How does a binder grip a helical surface where greasy patches sit among charged side chains? It has to cover the hydrocarbon while giving any charge it buries a partner in place of water. That is the problem posed by this target, an HTH marR-type domain-containing protein from Actinomycetota.

The target sequence: MELTVLFDQLVRFETELWNAVDARLRRDFQLPLARFEPMKAIDEVPSCRVQDIAARLSITIGGTSKLVDRIESAGHCRRVANPRDRRSSLIELTPRGRRLLVEAGRAFDEELATRIGSAVTPRQLAQFTSVLERLRAHSAAVDGPGPLTAAAAGRSDIA

The starting nanobody: EVQLVESGGGLVQPGGSLRLSCAASGFTDSYYSMAWFRQAPGKEREGVSGIITGLGVTYYADSVKGRFTISSDNAKNTVYLQMNSLRPEDTAVYYCARSEKLFGGRYEDGYYDYWGKGTLVTVSS

This is the structural model for those sequences.
Amino acid sequence: MELTVLFDQLVRFETELWNAVDARLRRDFQLPLARFEPMKAIDEVPSCRVQDIAARLSITIGGTSKLVDRIESAGHCRRVANPRDRRSSLIELTPRGRRLLVEAGRAFDEELATRIGSAVTPRQLAQFTSVLERLRAHSAAVDGPGPLTAAAAGRSDIA
Amino acid sequence: EVQLVESGGGLVQPGGSLRLSCAASGFTDSYYSMAWFRQAPGKEREGVSGIITGLGVTYYADSVKGRFTISSDNAKNTVYLQMNSLRPEDTAVYYCARSEKLFGGRYEDGYYDYWGKGTLVTVSS
């Protein structure tokens, strides 16, 4: 298999999968997938700030602030005072937002199970995941690690 | 520097057609993500259609599938939106946007780094 064919297949599958999950969340919850991900970050990051979400999504702080505004306007999160840094706000899910995240999370998992889990065996999935991990690690090595990575991370214990 | 310039907006009757263009200048990659967004009065800006140039991978919002077609001319660094069978609800300012990422957030404007000024499309009987 030529690598250009592999590249095309990866892009097309990712696009199809992303669109399928997005369509499911929009249909059932009126929730774009692109907003589901920031909501997960708000739930998972203690004392969550806009910059924490931006880092997790690898987008600008300004773009993230617009996403948060839309999530807040929908009643799913709120900005609250940050007692440790008055120049920033903390972001918390509302009770409605937390319920939505749980329900949408189930639908998200169901769609992945249908689109991926039902299409391959558990063994094939584990092999695919292992190959992806190797490719991602190699890509990071090609781009070059930061100054600290080689000394600290390279001494990790094997199991 | 990347600059995006939209053109082709105007007034059109329901059922009519328009073709929007977005000319990019100042930077060229083999693969990049371009999209059209629109914002109607009193509504949030929403994604309409997008393309990963060089690969021809496209996506469309459900509300425009079958009526709108996105395409690109990479030699001219231009992306097009052919809008057919226009309806009054298509009335909006249409924006061209570009992301440095190929994936993620295709319908969400916070994921796009560069924006045009917008072009007004009015569909009115």

All structures and binding outcomes here are computed, not measured. Residues are numbered sequentially along each chain, without an antibody numbering scheme. Each variant is compared with the template, the best design so far.

## A hydroxyl in CDR2

Does Y59->F compromise recognition of the target? No, predicted recognition is about the same. The binder's Y59 only grazes target N19, so its hydroxyl may contribute little, though the variant cannot be placed with confidence. The starting design remains the template.

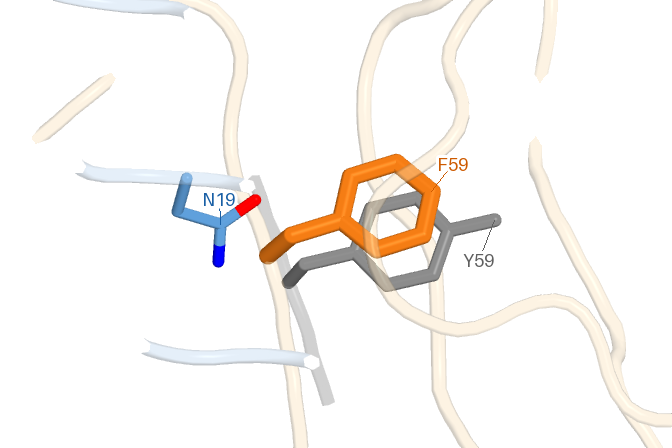
Y59->F beside target N19, with the old side chain in gray, the new one in orange and the target in blue. In every panel, a dashed line is a polar contact in that particular model; the description keeps to bonds found in a majority of the models.

## Two CDR3 glycines

Does G105->N/G110->Y represent an improvement in binding? No, a predicted regression. Binder G105 lightly brushes target W18 and A34, while G110 skims target I59, G63 and L67. The larger side chains may crowd these spots or restrict the loop, but there is no reliable pose to check.

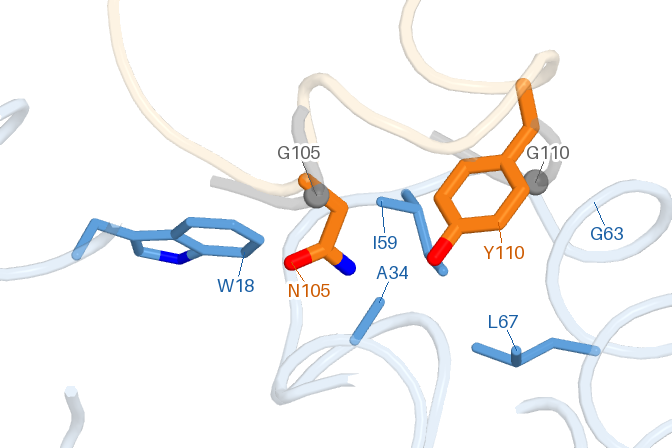
G105->N/G110->Y among target W18, A34, I59, G63 and L67.

## An acid and a tyrosine

What does E108->D/Y111->F do to affinity? It reduces it, by prediction. In the template's CDR3, E108 forms salt bridges with target R35 and R70, and Y111 hydrogen-bonds to the backbone of target A34. The edits shorten the acid and remove the hydroxyl. Either could matter, and the variant's placement is uncertain.

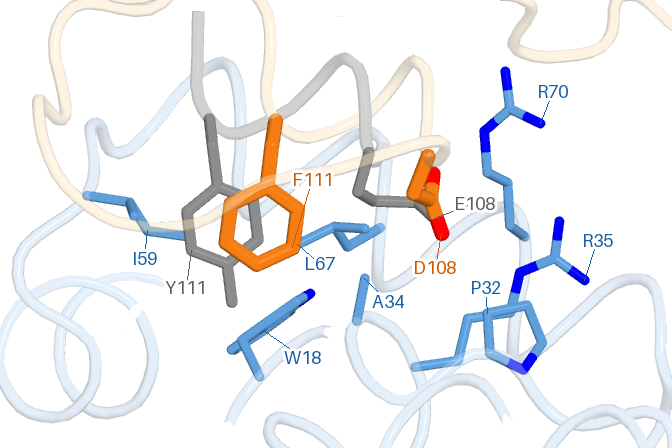
E108->D/Y111->F with target residues including A34, R35, L67 and R70.

## Leucine at 111

Is the Y111->L variant predicted to bind more strongly? No, it appears to bind more weakly. Besides its hydrogen bond, the binder's tyrosine rests against target A34, I59 and L67. No dependable pose emerges for leucine, but this single edit suggests that being hydrophobic is not enough here.

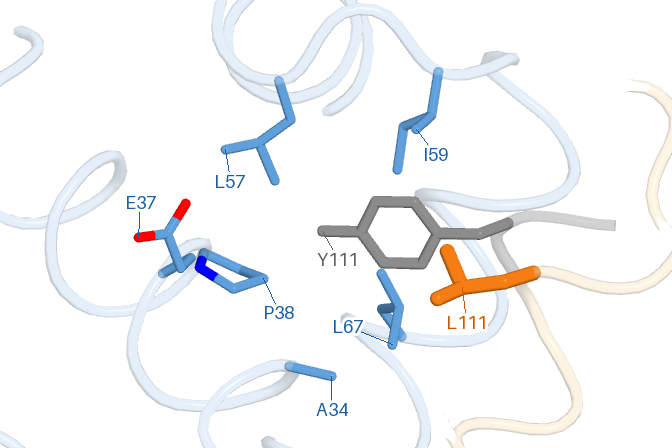
Y111->L with target residues including A34, P38, I59 and L67.

## Lysines in CDR3

Does G105->K/R106->K compromise recognition? Yes, predicted recognition suffers. Binder R106 pairs with target E14 and lies against W18. Lysine keeps the charge but lacks the flat guanidinium group that suits an aromatic face, while the edit at 105 adds bulk and another charge. Without a trustworthy pose, both remain suspects.

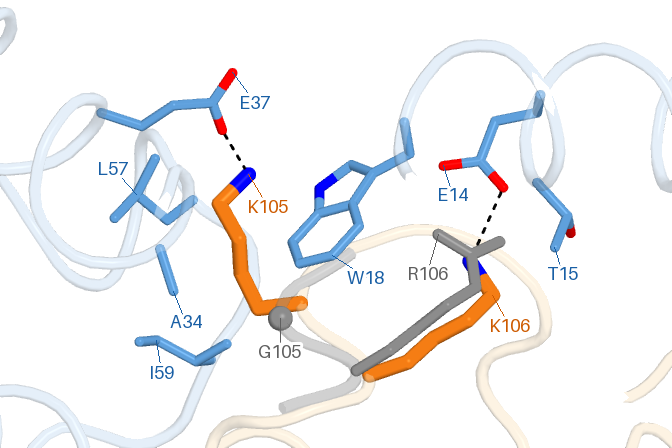
G105->K/R106->K near target E14, T15, W18 and A34.

## Alanine at 57, lysine at 105

Is V57->A/G105->K an improvement? No, modelled binding regresses. In CDR2, V57 contacts target R12 and T15, and alanine offers less surface for that job. The variant's geometry is unresolved. Both variants carrying K105 fare worse, which casts suspicion on it, though neither tests it alone.

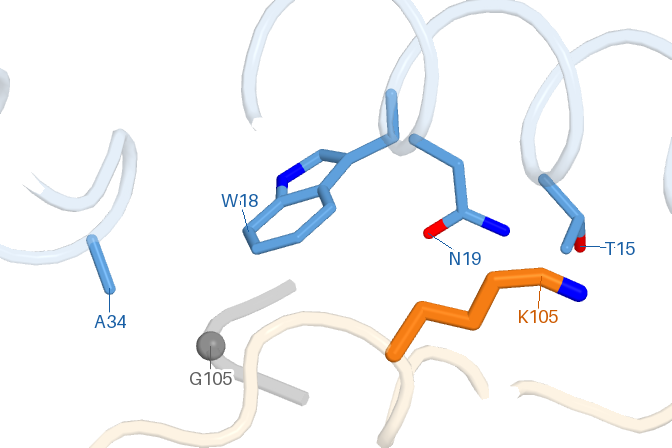
G105->K, laid onto the earlier design's pose, near target T15, W18, N19 and A34.

## Valine at 110

Please excuse the basic question, but what does G110->V do to affinity? It raises predicted affinity a great deal. Where glycine hardly reaches the target, this CDR3 valine settles against target G63 and K66. A helical glycine leaves a shallow hollow, which a compact branched side chain plausibly fills.

The gain comes even though binder Y111 loses its hydrogen bond to target A34 and its packing with A34 and L67. This variant becomes the template.

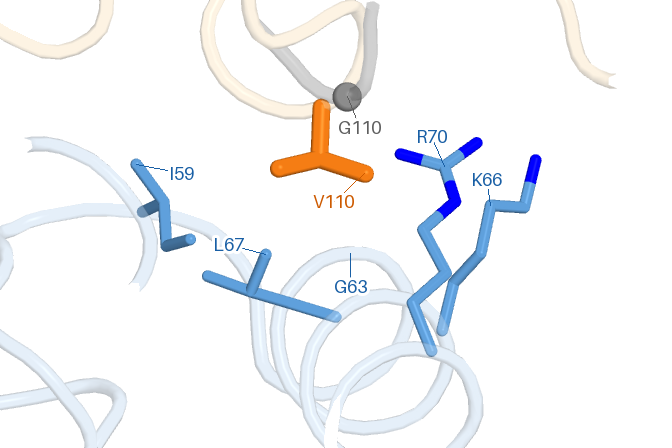
G110->V with target I59, G63, K66, L67 and R70.

## Two trims in CDR2

Is L55->V/Y59->F predicted to bind more strongly? No, it appears comparable, and the template stays. Binder V55 keeps leucine's contact with target V11 and its backbone hydrogen bond to R12, adding some packing against R12. Binder F59 still only brushes target N19, so little changes.

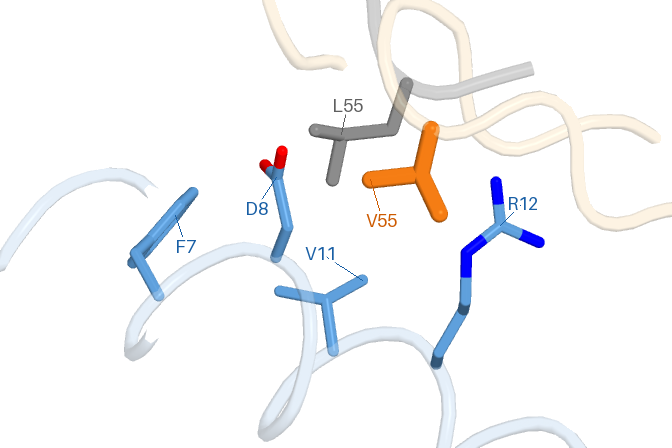
L55->V beside target F7, D8, V11 and R12.

## A ring at 55

Does L55->Y compromise recognition? Yes, in the prediction it does. This CDR2 tyrosine retains the backbone bond to target R12 and spreads across D8, V11 and R12. The contacts do not explain the decline, a reminder that touching more of a target need not help.

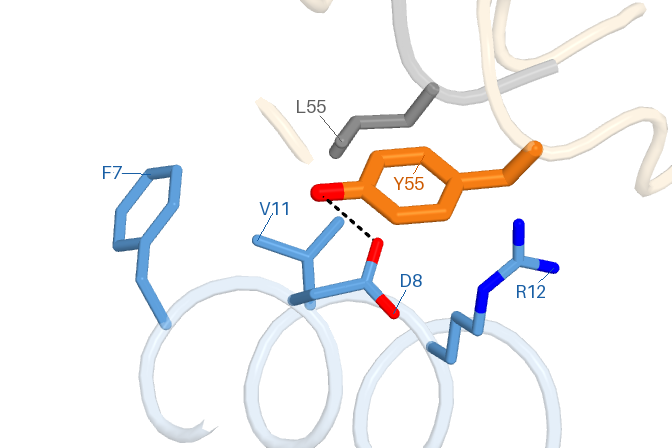
L55->Y beside target F7, D8, V11 and R12.

## Isoleucine at 58, glutamate at 109

Does T58->I/D109->E improve binding? No, it is a computed regression. In CDR3, E109 preserves the salt bridge to target R70, while in CDR2, I58 gives up a faint contact with target N19.

Elsewhere, binder Y111 gains packing with target W18 and A34, but binder F103, Y107 and V110 lose theirs with target V11, W18 and K66, respectively. The cost may lie in that rearrangement.

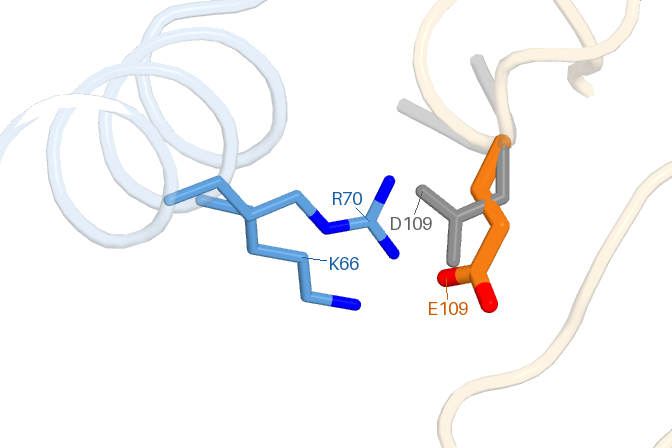
D109->E near target K66 and R70.

## Alanine and tryptophan in CDR3

What does G105->A/Y107->W do to affinity? It raises it sharply, by prediction. Where glycine made only glancing contact, binder A105 forms backbone hydrogen bonds with target W18 and N19. At 107, tyrosine's contact with target W18 gives way to a tryptophan that hydrogen-bonds to target D22 and lies against R26 and P32. Alanine may steady the loop, while the indole supplies both a broad face and an NH donor.

The pose shifts too. Binder Y31 gains a hydrogen bond to target D8, framework E44 pairs with target R70, and binder I52 replaces V57 against target T15. Binder F103 leaves target V11 and E14. Neither edit can claim the credit alone, and both enter the template.

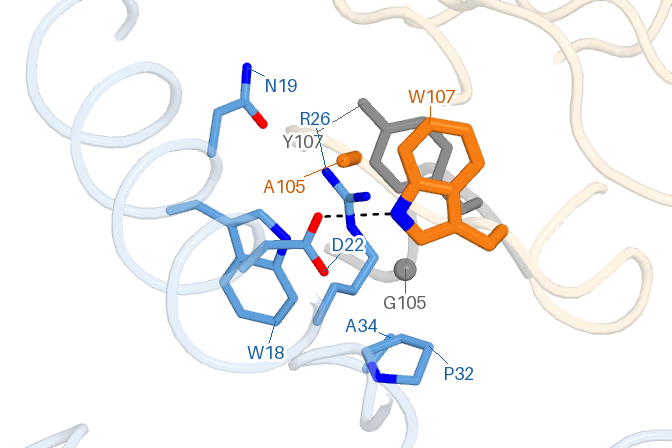
G105->A/Y107->W with target W18, N19, D22, R26, P32 and A34.

## Tyrosines in place of charges

Is K101->Y/E108->Y predicted to bind more strongly? No, it appears to bind far more weakly, and no convincing pose is found. In the template's CDR3, K101 hydrogen-bonds to the backbone of target S58, and E108 bridges target R35 and R70. Tyrosine cannot make those salt bridges, a likely cost, though losing the lysine may contribute.

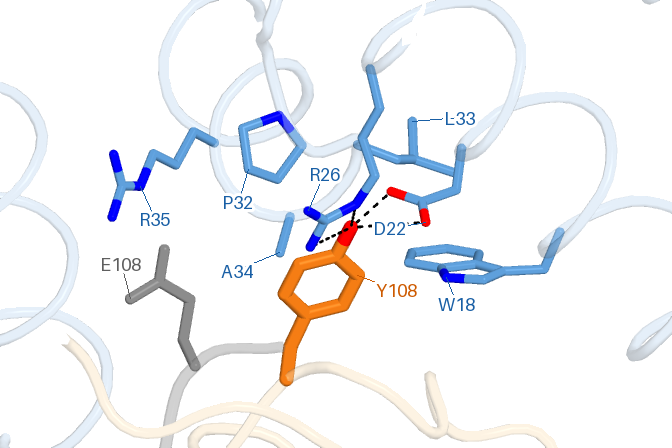
E108->Y with target residues including P32, A34 and R35.

## Serine at 104, leucine at 106

Does G104->S/R106->L compromise recognition? Yes, predicted recognition falls steeply. In CDR3, S104 gains a backbone hydrogen bond to target W18, but L106 finds no stable contact where arginine lay against that ring.

Binder A105 also loses its bond to W18, and framework E44 and D62 lose salt bridges to target R70 and R26. New packing by binder Y59 and E108 apparently cannot compensate.

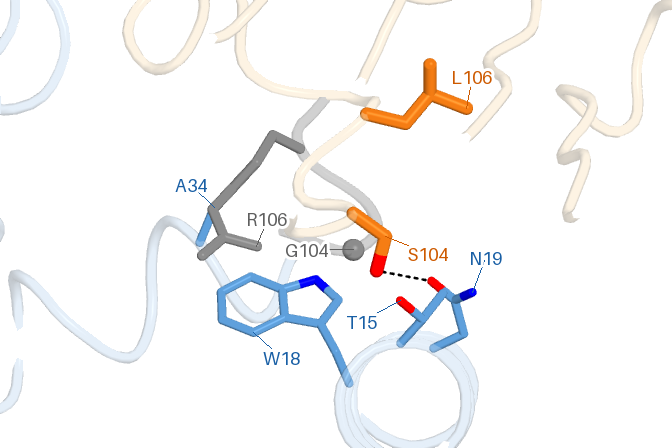
G104->S/R106->L near target T15, W18, N19 and A34.

## Revisiting phenylalanine at 59

Is Y59->F an improvement on the current template? No, predicted binding is neither better nor worse, and the edit is not kept. Either ring just skims target N19. A salt bridge appears between binder D109 and target K66 without evident benefit.

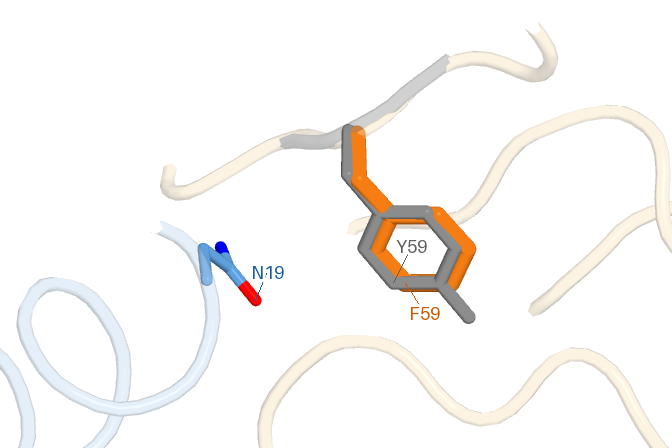
Y59->F next to target N19.

## Reshaping CDR2

What does I52->L/Y59->A do to affinity? It leaves the prediction about where it was, so the template stands. Binder L52 reaches target V11 as well as T15, and A59 remains marginal at target N19.

As the pose shifts, binder V57, T58 and F103 gain contacts, while the E44 and D62 salt bridges and the bond from A105 to target W18 disappear. These changes may roughly cancel.

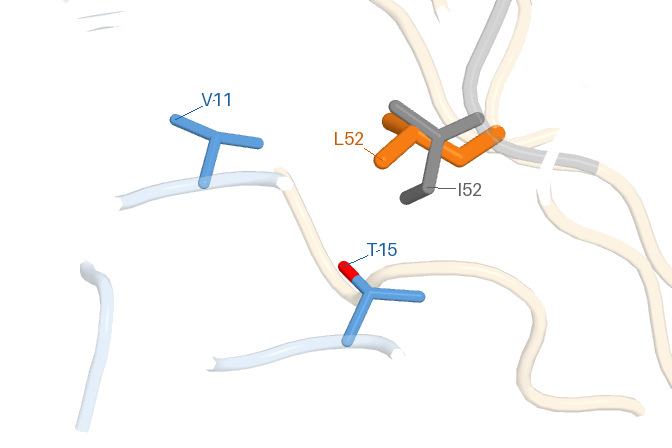
I52->L beside target V11 and T15.

## Shorter side chains at 55 and 108

Is L55->V/E108->D predicted to bind more strongly? Yes, it appears to, and both edits join the template. In CDR2, V55 still touches target D8 and V11 and keeps its backbone bond to R12, though it stops packing against that arginine. In CDR3, D108 retains the salt bridges to target R35 and R70 and the contact with L67.

Such similar contacts do not explain the gain. Shorter side chains may lose less freedom on binding, but neither edit is tested alone.

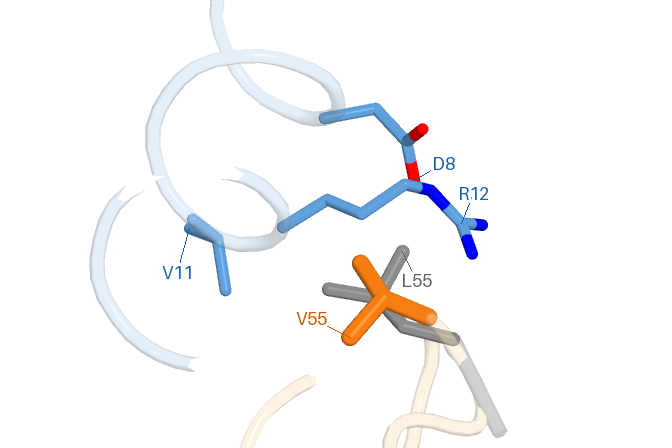
L55->V with target D8, V11 and R12.

## A methyl and a hydroxyl

Does A105->G/Y111->F compromise recognition? Yes, severely, according to the prediction. In CDR3, G105 keeps the backbone bond to target W18 but loses the one to N19. The template's Y111 again hydrogen-bonds to target A34 and touches L67. Phenylalanine does neither, though it still rests on target A34 and I59.

The pose moves, breaking the framework salt bridges even as binder R106 pairs with target E14. Added flexibility and the missing hydroxyl could both be responsible, and neither edit is kept.

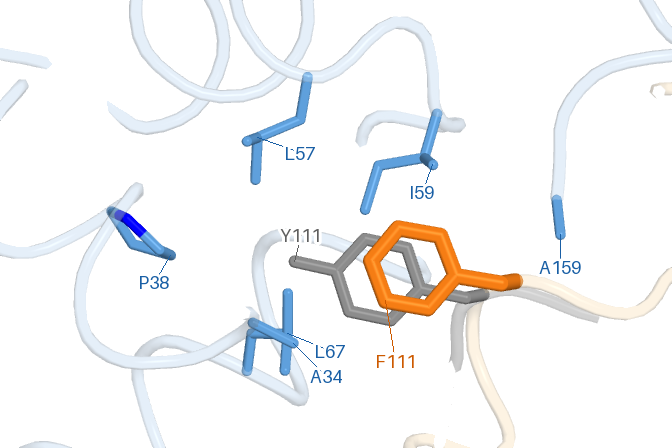
Y111->F with target residues including A34, P38, I59 and L67.

## What this target wants

The best design carries L55->V/G105->A/Y107->W/E108->D/G110->V. It is predicted to bind far better than the start, with a confidently modelled interface.

Its sequence: EVQLVESGGGLVQPGGSLRLSCAASGFTDSYYSMAWFRQAPGKEREGVSGIITGVGVTYYADSVKGRFTISSDNAKNTVYLQMNSLRPEDTAVYYCARSEKLFGARWDDVYYDYWGKGTLVTVSS

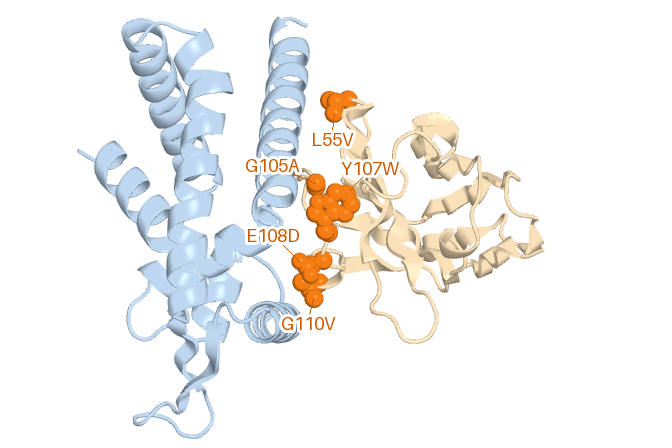
The whole final complex, with the target in pale blue, the binder in pale orange and side chains that differ from the start as orange spheres.

The predictions favor an interface carried mainly by CDR3. The clearest single lesson is a compact hydrophobic valine at binder 110, against target G63, K66 and L67. Binder A105 and W107 are favored as a pair, one bonding through its backbone to target W18 and N19, the other engaging target D22, R26 and P32. Around them, the predictions favor keeping R106 against target W18, aspartates at 108 and 109 facing the basic patch of target R35 and R70, and a tyrosine at 111 that can both pack and reach the backbone of target A34.

CDR2 supports this with modest aliphatic side chains at 52, 55 and 57 along the target helix bearing V11 and T15, while framework E44 and D62 pair with target arginines. Binder position 59 seems tolerant.

The predictions disfavor tyrosine at binder 55 and leucine at 111. With less certainty, because the edits come in pairs, they also argue against lysine or asparagine at 105, a large ring at 110, replacing R106, removing the charge at 108 and stripping the hydroxyl from Y111.